Interviewer: The target is a PadR family transcriptional regulator: MPTSDRTAQLRKGVLELAILAVLDRDECYSIEIIDRLGEHPALTATPGTVYPLLARLDKAEKVATRWAEAPGGPPRKYYRLTDEGRAALAEGSTAWTALSGAMHHILHLEGTE

The starting antibody Fv, numbered sequentially along each chain, is: VH: QVQLQESGPGLVKPSETLSLTCTVSGFSYSWDEVHWVRQAPGKGLEWLGVIHDKGRKSYNTPFTSRLTISVDTSKNQFSLKLSSVTAADTAVYYCARHSVNLRVHWGQGTLVTVSS VL: EIVLTQSPDFQSVTPKEKVTITCRASQSVDYRLHWYQQKPDQSPKLLIKHADKLASGIPSRFSGSGSGTDFTLTINSLEAEDAATYYCQQTNDPPETFGQGTKLEIK

Predicted structure:
Amino acid sequence: MPTSDRTAQLRKGVLELAILAVLDRDECYSIEIIDRLGEHPALTATPGTVYPLLARLDKAEKVATRWAEAPGGPPRKYYRLTDEGRAALAEGSTAWTALSGAMHHILHLEGTE
Amino acid sequence: QVQLQESGPGLVKPSETLSLTCTVSGFSYSWDEVHWVRQAPGKGLEWLGVIHDKGRKSYNTPFTSRLTISVDTSKNQFSLKLSSVTAADTAVYYCARHSVNLRVHWGQGTLVTVSS
Amino acid sequence: EIVLTQSPDFQSVTPKEKVTITCRASQSVDYRLHWYQQKPDQSPKLLIKHADKLASGIPSRFSGSGSGTDFTLTINSLEAEDAATYYCQQTNDPPETFGQGTKLEIK
Repeated sequence: MPTSDRTAQLRKGVLELAILAVLDRDECYSIEIIDRLGEHPALTATPGTVYPLLARLDKAEKVATRWAEAPGGPPRKYYRLTDEGRAALAEGSTAWTALSGAMHHILHLEGTE
Repeated sequence: QVQLQESGPGLVKPSETLSLTCTVSGFSYSWDEVHWVRQAPGKGLEWLGVIHDKGRKSYNTPFTSRLTISVDTSKNQFSLKLSSVTAADTAVYYCARHSVNLRVHWGQGTLVTVSS
Repeated sequence: EIVLTQSPDFQSVTPKEKVTITCRASQSVDYRLHWYQQKPDQSPKLLIKHADKLASGIPSRFSGSGSGTDFTLTINSLEAEDAATYYCQQTNDPPETFGQGTKLEIK
């Protein structure tokens, strides 16, 4: 049974924030970002979804890129947070905490994961 | 206030190895990345390579077989070695520090002459 | 490797005039194009980062524009201290490259 369209729409609303959180731990190239998101099945995303989000973050100067040699492979473009990106992460985390708490209460999700 | 100073011999003989150091100070957290750039007398700027604070490097293609960039993190001292030099390697050599927000600081540069 | 071609190579200009220098890339560098000023016997100084962002401490008479392959540095009212050589630089693809330079002299 295919994943509902509602799950995909909810995921879009938070994927940008999730990308910022992944990069807060260490700089990553795009495939690593996708892999880190996929460690959480609800955040699984394709390159077709992640690349436009990275481009938007780059345009907004919330991330920066630099090329580096990589072990056993071609040079890769690494993404890392800027100061603007860290500020966006902090603001987004606060907003998410408020929103998720409100939704949990309104949806009566006591005792569920 | 980030400060950079290049040092090394002013004269190097053909076929030998050019060795330079760049001492970086004044950054409060991380040096991010240090670039090497050179400029032959009367000519334009030529990018040589970069070393990142994560240890990764990148070199300009013509130099991949002759150039080594390294860092001694205990001294914040960056090194450039260029082997098998010729007169074409005569230039002013600069080191430059780039932050993630692209704040850029250059050293004064040091002239290296390759001559018998 | 991406070749950056500046125009003109040299320009003699009168103070207070508007000066325009162009930089054309052999392939797209998106917005990762920067402008440097270099005076005789000095290190380069960053003027414009990311095509159109003024670097810290740089006078507002300097501005940049463009994206992709065609970029422009503008000095809106030239001052005597602006006599220098100007370089564009791309950092979109390794190796990073510089344009050949544009020398401005005061008439």

Designer: All structures and binding effects here are computed rather than measured, and may be mistaken.

Interviewer: With asparagine in place of H:Arg56 on the heavy chain and lysine in place of L:Arg32 on the light chain, would binding suffer?

Designer: Yes, it is predicted to suffer. In CDR-H2, H:Arg56 forms a salt bridge with target Glu27 and rests against Ala68 and Tyr78, while L:Arg32 in CDR-L1 pairs with target Asp58. Asparagine lacks arginine's charge and reach, but the variant has no reliable pose and neither edit can be singled out.

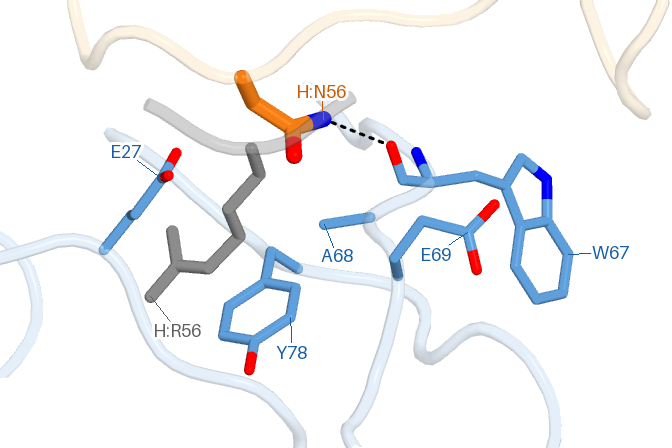
Asparagine in place of H:Arg56 near Glu27, Ala68 and Tyr78, with the old side chain gray, the new one orange and target residues blue. These views use one predicted model apiece and draw its polar contacts as dashes; the text goes by what most predictions agree on, which may be fewer bonds.

Interviewer: Does lysine in place of H:Asp53, with glutamine in place of H:Lys57, weaken or strengthen the grip?

Designer: It weakens the predicted grip greatly. H:Asp53 makes a salt bridge to target Arg66, whereas its CDR-H2 neighbour H:Lys57 only grazes Ala68 and Glu69. The variant cannot be placed with confidence, plausibly because a positive lysine would face that arginine.

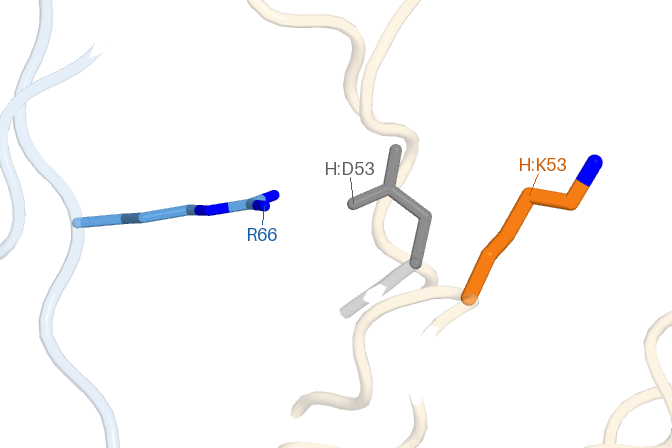
Lysine in place of H:Asp53 near target Arg66, with the variant laid onto the parent's pose.

Interviewer: Does a variant with glutamate in place of H:Asp53 and isoleucine in place of L:Asp93 outperform the parent sequence?

Designer: No, it is predicted to underperform badly, and its binding position is uncertain. Glutamate keeps the charge, but its extra length may spoil the pairing with target Arg66. L:Asp93 in CDR-L3 only brushes target Trp67, though making it hydrophobic could also disturb that loop.

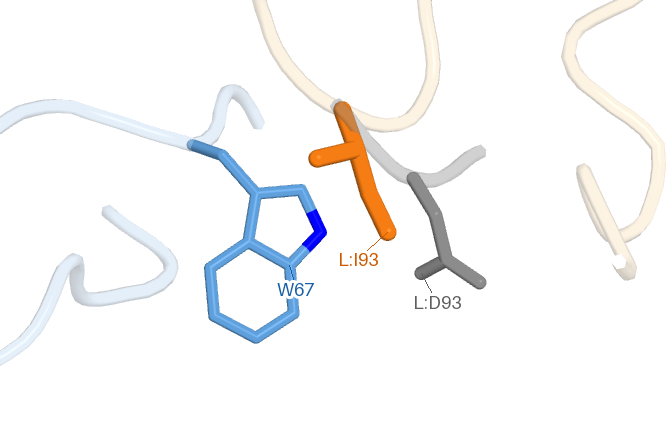
Isoleucine in place of L:Asp93 near target Trp67.

Interviewer: Is leucine in place of H:Lys54, with histidine in place of L:Tyr31, going to make binding worse?

Designer: Yes, worse in the prediction. Leucine still lies against target Glu27 but cannot replace lysine's salt bridge to Asp26. In CDR-L1, tyrosine hydrogen-bonds to the side chain and backbone of target Asp58, which histidine scarcely reaches. Either edit could be responsible.

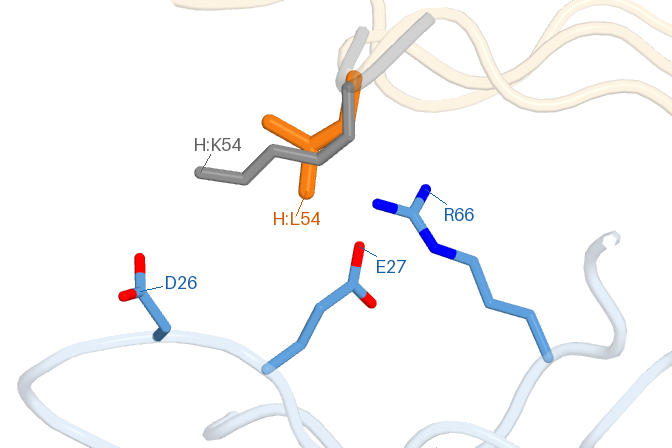
Leucine in place of H:Lys54 near target Asp26 and Glu27.

Interviewer: With phenylalanine in place of H:Trp31 and isoleucine in place of L:Pro95, would the binder lose grip?

Designer: No, its modelled grip tightens, and both edits join the parent sequence. Neither position, in CDR-H1 and CDR-L3 respectively, touches the target steadily before or after. The only new proximity puts H:Asp53 near the like charge of target Glu27, so contacts do not explain the gain.

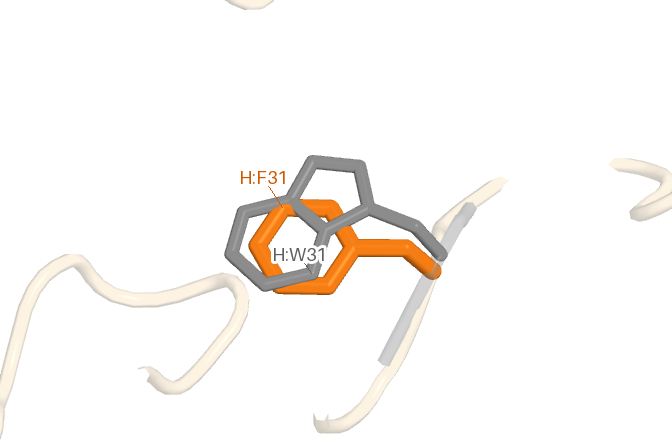
Phenylalanine in place of H:Trp31, with no target residue close enough to draw.

Interviewer: Before I order tyrosine in place of H:Val100, does it hurt binding?

Designer: Yes, predicted binding suffers severely. This CDR-H3 valine nestles against target Arg80 and Thr82. With tyrosine, no trustworthy pose emerges, suggesting too little room for a large aromatic ring.

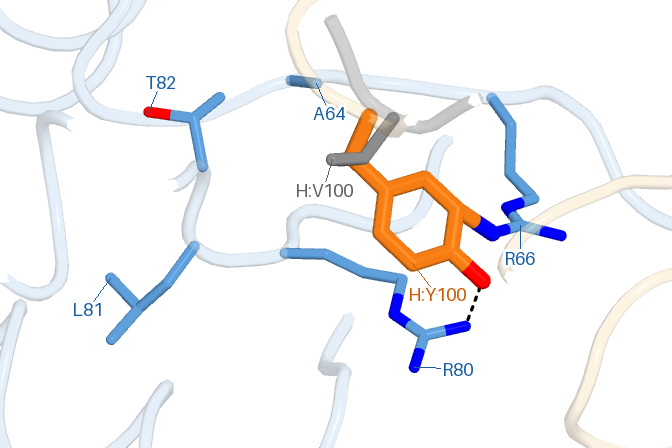
Tyrosine in place of H:Val100 near target Arg80 and Thr82.

Interviewer: If the next trial puts phenylalanine in place of both H:Ser58 and L:Tyr31, does binding suffer?

Designer: No, predicted binding improves, and both edits are carried forward. Serine in CDR-H2 hardly meets target Trp67, whereas H:Phe58 packs against Trp67 and Ala68. Meanwhile L:Phe31 gives up the hydrogen bond to target Asp58, and H:Arg56 leaves Tyr78. The new aromatic packing may outweigh those losses, though neither edit is tested alone.

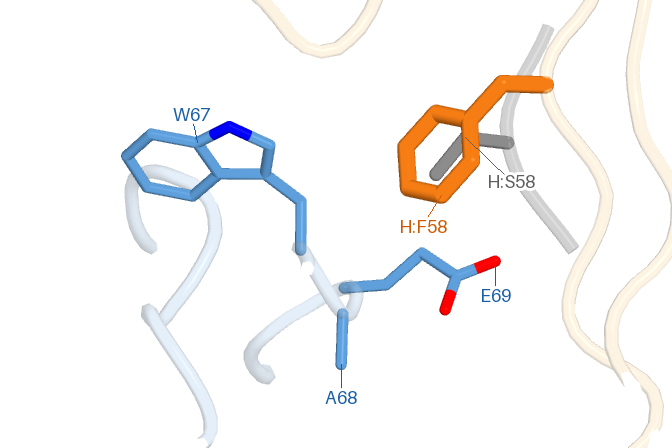
Phenylalanine in place of H:Ser58 near target Trp67, Ala68 and Glu69.

Interviewer: Is the grip weakened or strengthened by lysine in place of H:Arg56 and aspartate in place of L:Pro94?

Designer: Sharply weakened, the prediction says, with no dependable pose. H:Arg56 pairs with target Glu27 and leans on Ala68, while L:Pro94 in CDR-L3 sits against Trp67 and Pro75. Lysine keeps the charge but lacks arginine's flat end group, and aspartate probably suits that nonpolar patch poorly.

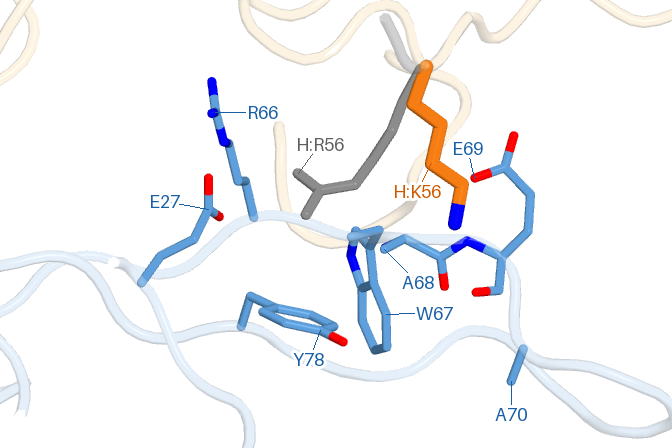
Lysine in place of H:Arg56 near target Glu27 and Ala68, with the variant laid onto the parent's pose.

Interviewer: Does glycine in place of H:Asp53, with phenylalanine in place of L:Asp93, beat the parent sequence?

Designer: No, its computed binding falls far short. Glycine removes the salt bridge to target Arg66, and H:Asp32 loses its bonds to Arg66 and Arg80. L:Phe93 merely skims target Trp67, as aspartate does. New contacts from H:Phe31 to Arg80 and H:Phe58 to Pro75 apparently cannot compensate.

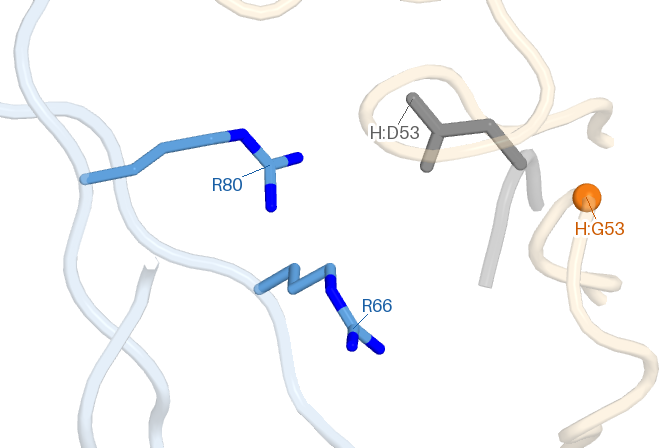
Glycine in place of H:Asp53 near target Arg66 and Arg80.

Interviewer: Is a variant with tyrosine in place of H:Asn101 and leucine in place of L:Asn92 going to bind worse?

Designer: Yes, it is expected to bind far worse, and its pose is unresolved. H:Asn101 in CDR-H3 hydrogen-bonds to the backbone and side chain of target Asp83, a fit tyrosine may be too bulky to copy. L:Asn92 bonds to target Trp67 through its own backbone, so leucine's role is less clear.

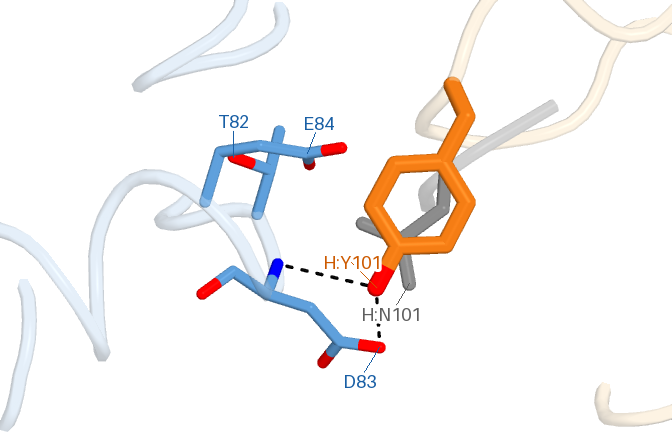
Tyrosine in place of H:Asn101 near target Thr82, Asp83 and Glu84.

Interviewer: Before phenylalanine in place of H:Lys57 and isoleucine in place of L:Lys53 go on the order sheet, do they hurt binding?

Designer: Yes, modelled binding suffers. In CDR-L2, L:Lys53 lies against target Glu61, whereas isoleucine only grazes Lys59. H:Phe57, like the lysine, hardly touches target Glu69, but neighbouring H:Phe58 comes away from Trp67 and Ala68. These losses seem to outweigh new bonds from H:Glu33 and H:His52.

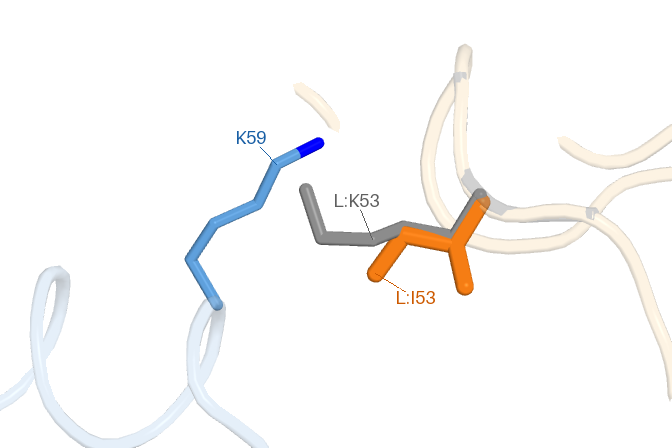
Isoleucine in place of L:Lys53 near target Lys59, with the parent laid onto the new pose.

Interviewer: With only lysine in place of L:Arg32, would the binder lose grip?

Designer: No, its predicted grip tightens, and the edit enters the parent sequence. Lysine keeps the salt bridge to target Asp58, adds a hydrogen bond to Thr65 and avoids arginine's closeness to the positive Lys77. L:His50 also gains packing against target Glu61. This hints that H:Asn56 is the liability in the first trial, although the parent differs.

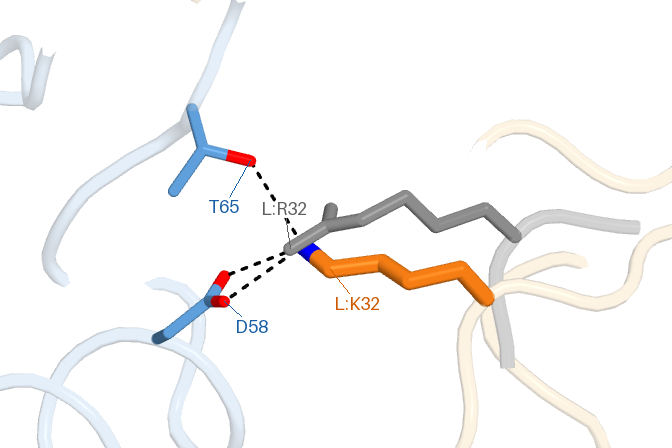
Lysine in place of L:Arg32 near target Asp58 and Thr65.

Interviewer: Would binding suffer with tyrosine in place of H:Val34 and aspartate in place of H:His52?

Designer: Yes, it is predicted to. The histidine ring in CDR-H2 rests against target Arg66, which the shorter aspartate scarcely touches despite its complementary charge. H:Asp32 also loses its bonds to Arg66 and Arg80. Neither H:Val34 nor its replacement holds a steady target contact, so any effect there is probably indirect.

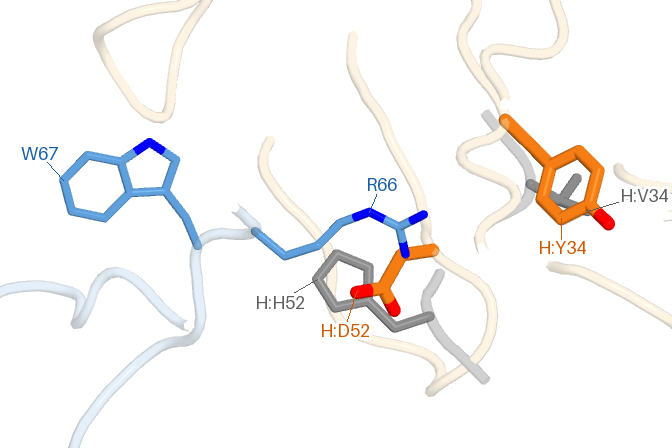
Aspartate in place of H:His52 and tyrosine in place of H:Val34, with target Arg66 and Trp67.

Interviewer: Does glutamate in place of L:Lys32 weaken or strengthen the grip?

Designer: It weakens the computed grip drastically. The salt bridge to target Asp58 and hydrogen bond to Thr65 disappear, leaving two negative charges close together. H:Asn101 also loses its hydrogen bonds to target Asp83. As a lone edit, this argues strongly for a positive charge opposite Asp58.

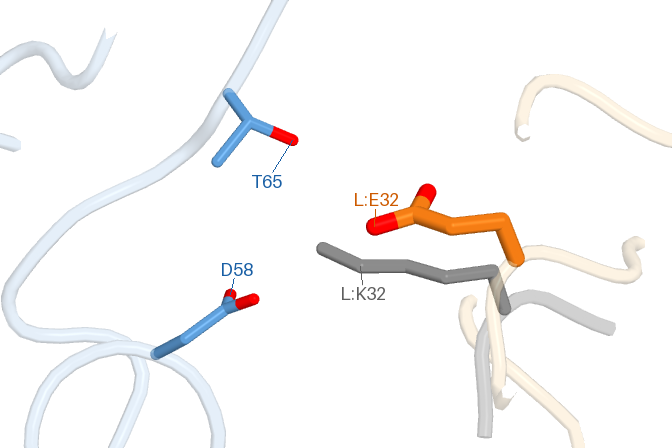
Glutamate in place of L:Lys32 near target Asp58 and Thr65.

Interviewer: Does threonine in place of H:Ser28, with glutamine in place of L:Glu96, outperform the parent sequence?

Designer: No, they are predicted to perform alike, so the parent stays. These mild changes in CDR-H1 and CDR-L3 fall at positions with no lasting target contact before or after.

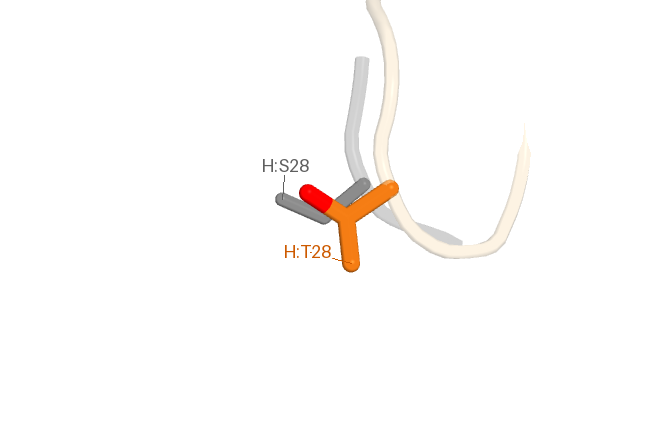
Threonine in place of H:Ser28, with no target residue close enough to draw.

Interviewer: Is binding going to be worse with asparagine in place of H:His52 and isoleucine in place of H:Val100?

Designer: Yes, predicted binding is worse. Isoleucine extends valine's packing from target Arg80 to Ala64 and Thr82, but asparagine keeps only a light touch on Arg66. Salt bridges from H:Glu33 to Arg66 and H:Asp53 to Arg80 vanish, although L:Asp52 gains one to Lys59. The looser hold on the arginines may explain the decline.

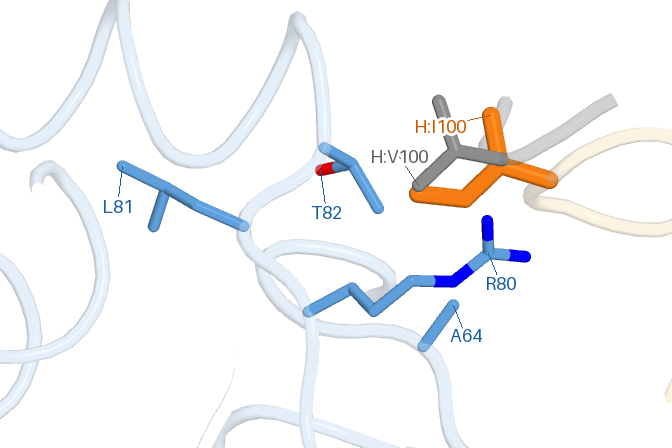
Isoleucine in place of H:Val100 near target Ala64, Arg80 and Thr82.

Interviewer: Which design is best overall?

Designer: The one carrying H:Phe31, H:Phe58, L:Phe31, L:Lys32 and L:Ile95. It has a confidently modelled interface and is predicted to bind far better than the start: VH: QVQLQESGPGLVKPSETLSLTCTVSGFSYSFDEVHWVRQAPGKGLEWLGVIHDKGRKFYNTPFTSRLTISVDTSKNQFSLKLSSVTAADTAVYYCARHSVNLRVHWGQGTLVTVSS VL: EIVLTQSPDFQSVTPKEKVTITCRASQSVDFKLHWYQQKPDQSPKLLIKHADKLASGIPSRFSGSGSGTDFTLTINSLEAEDAATYYCQQTNDPIETFGQGTKLEIK

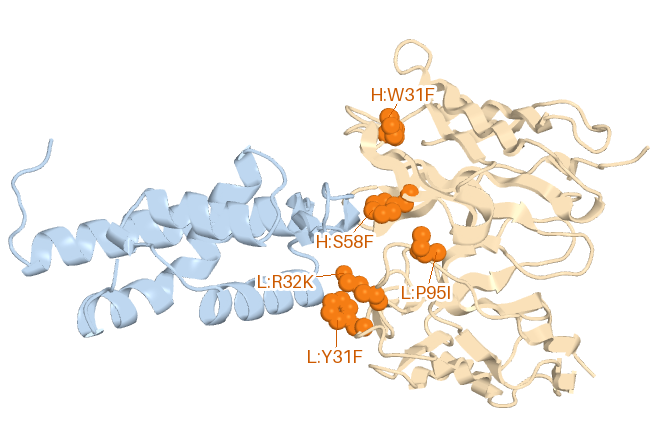
The final complex, with the target pale blue, the binder pale orange and side chains that differ from the start as orange spheres.

Interviewer: What does this target want from a binder?

Designer: The predictions favor matched charges. Acidic H:Asp32, H:Glu33 and H:Asp53 surround target Arg66 and Arg80, with the H:His52 ring against Arg66. Basic H:Lys54, H:Arg56 and L:Lys32 meet target Asp26, Glu27 and Asp58 respectively, while L:Lys49, L:His50 and L:Lys53 gather around Glu61.

They also favor nonpolar rings, H:Phe58 and L:Pro94, against target Trp67 and Pro75, a compact H:Val100 beside Arg80, and the small amide of H:Asn101 at Asp83.

Single edits give the clearest predicted lessons: opposite Asp58, prefer lysine to arginine and avoid glutamate, and avoid tyrosine in place of H:Val100. Every trial replacing H:His52, H:Asp53 or H:Arg56 also fares worse, even when charge is preserved, so the predictions favor keeping them, though each such trial includes a second edit.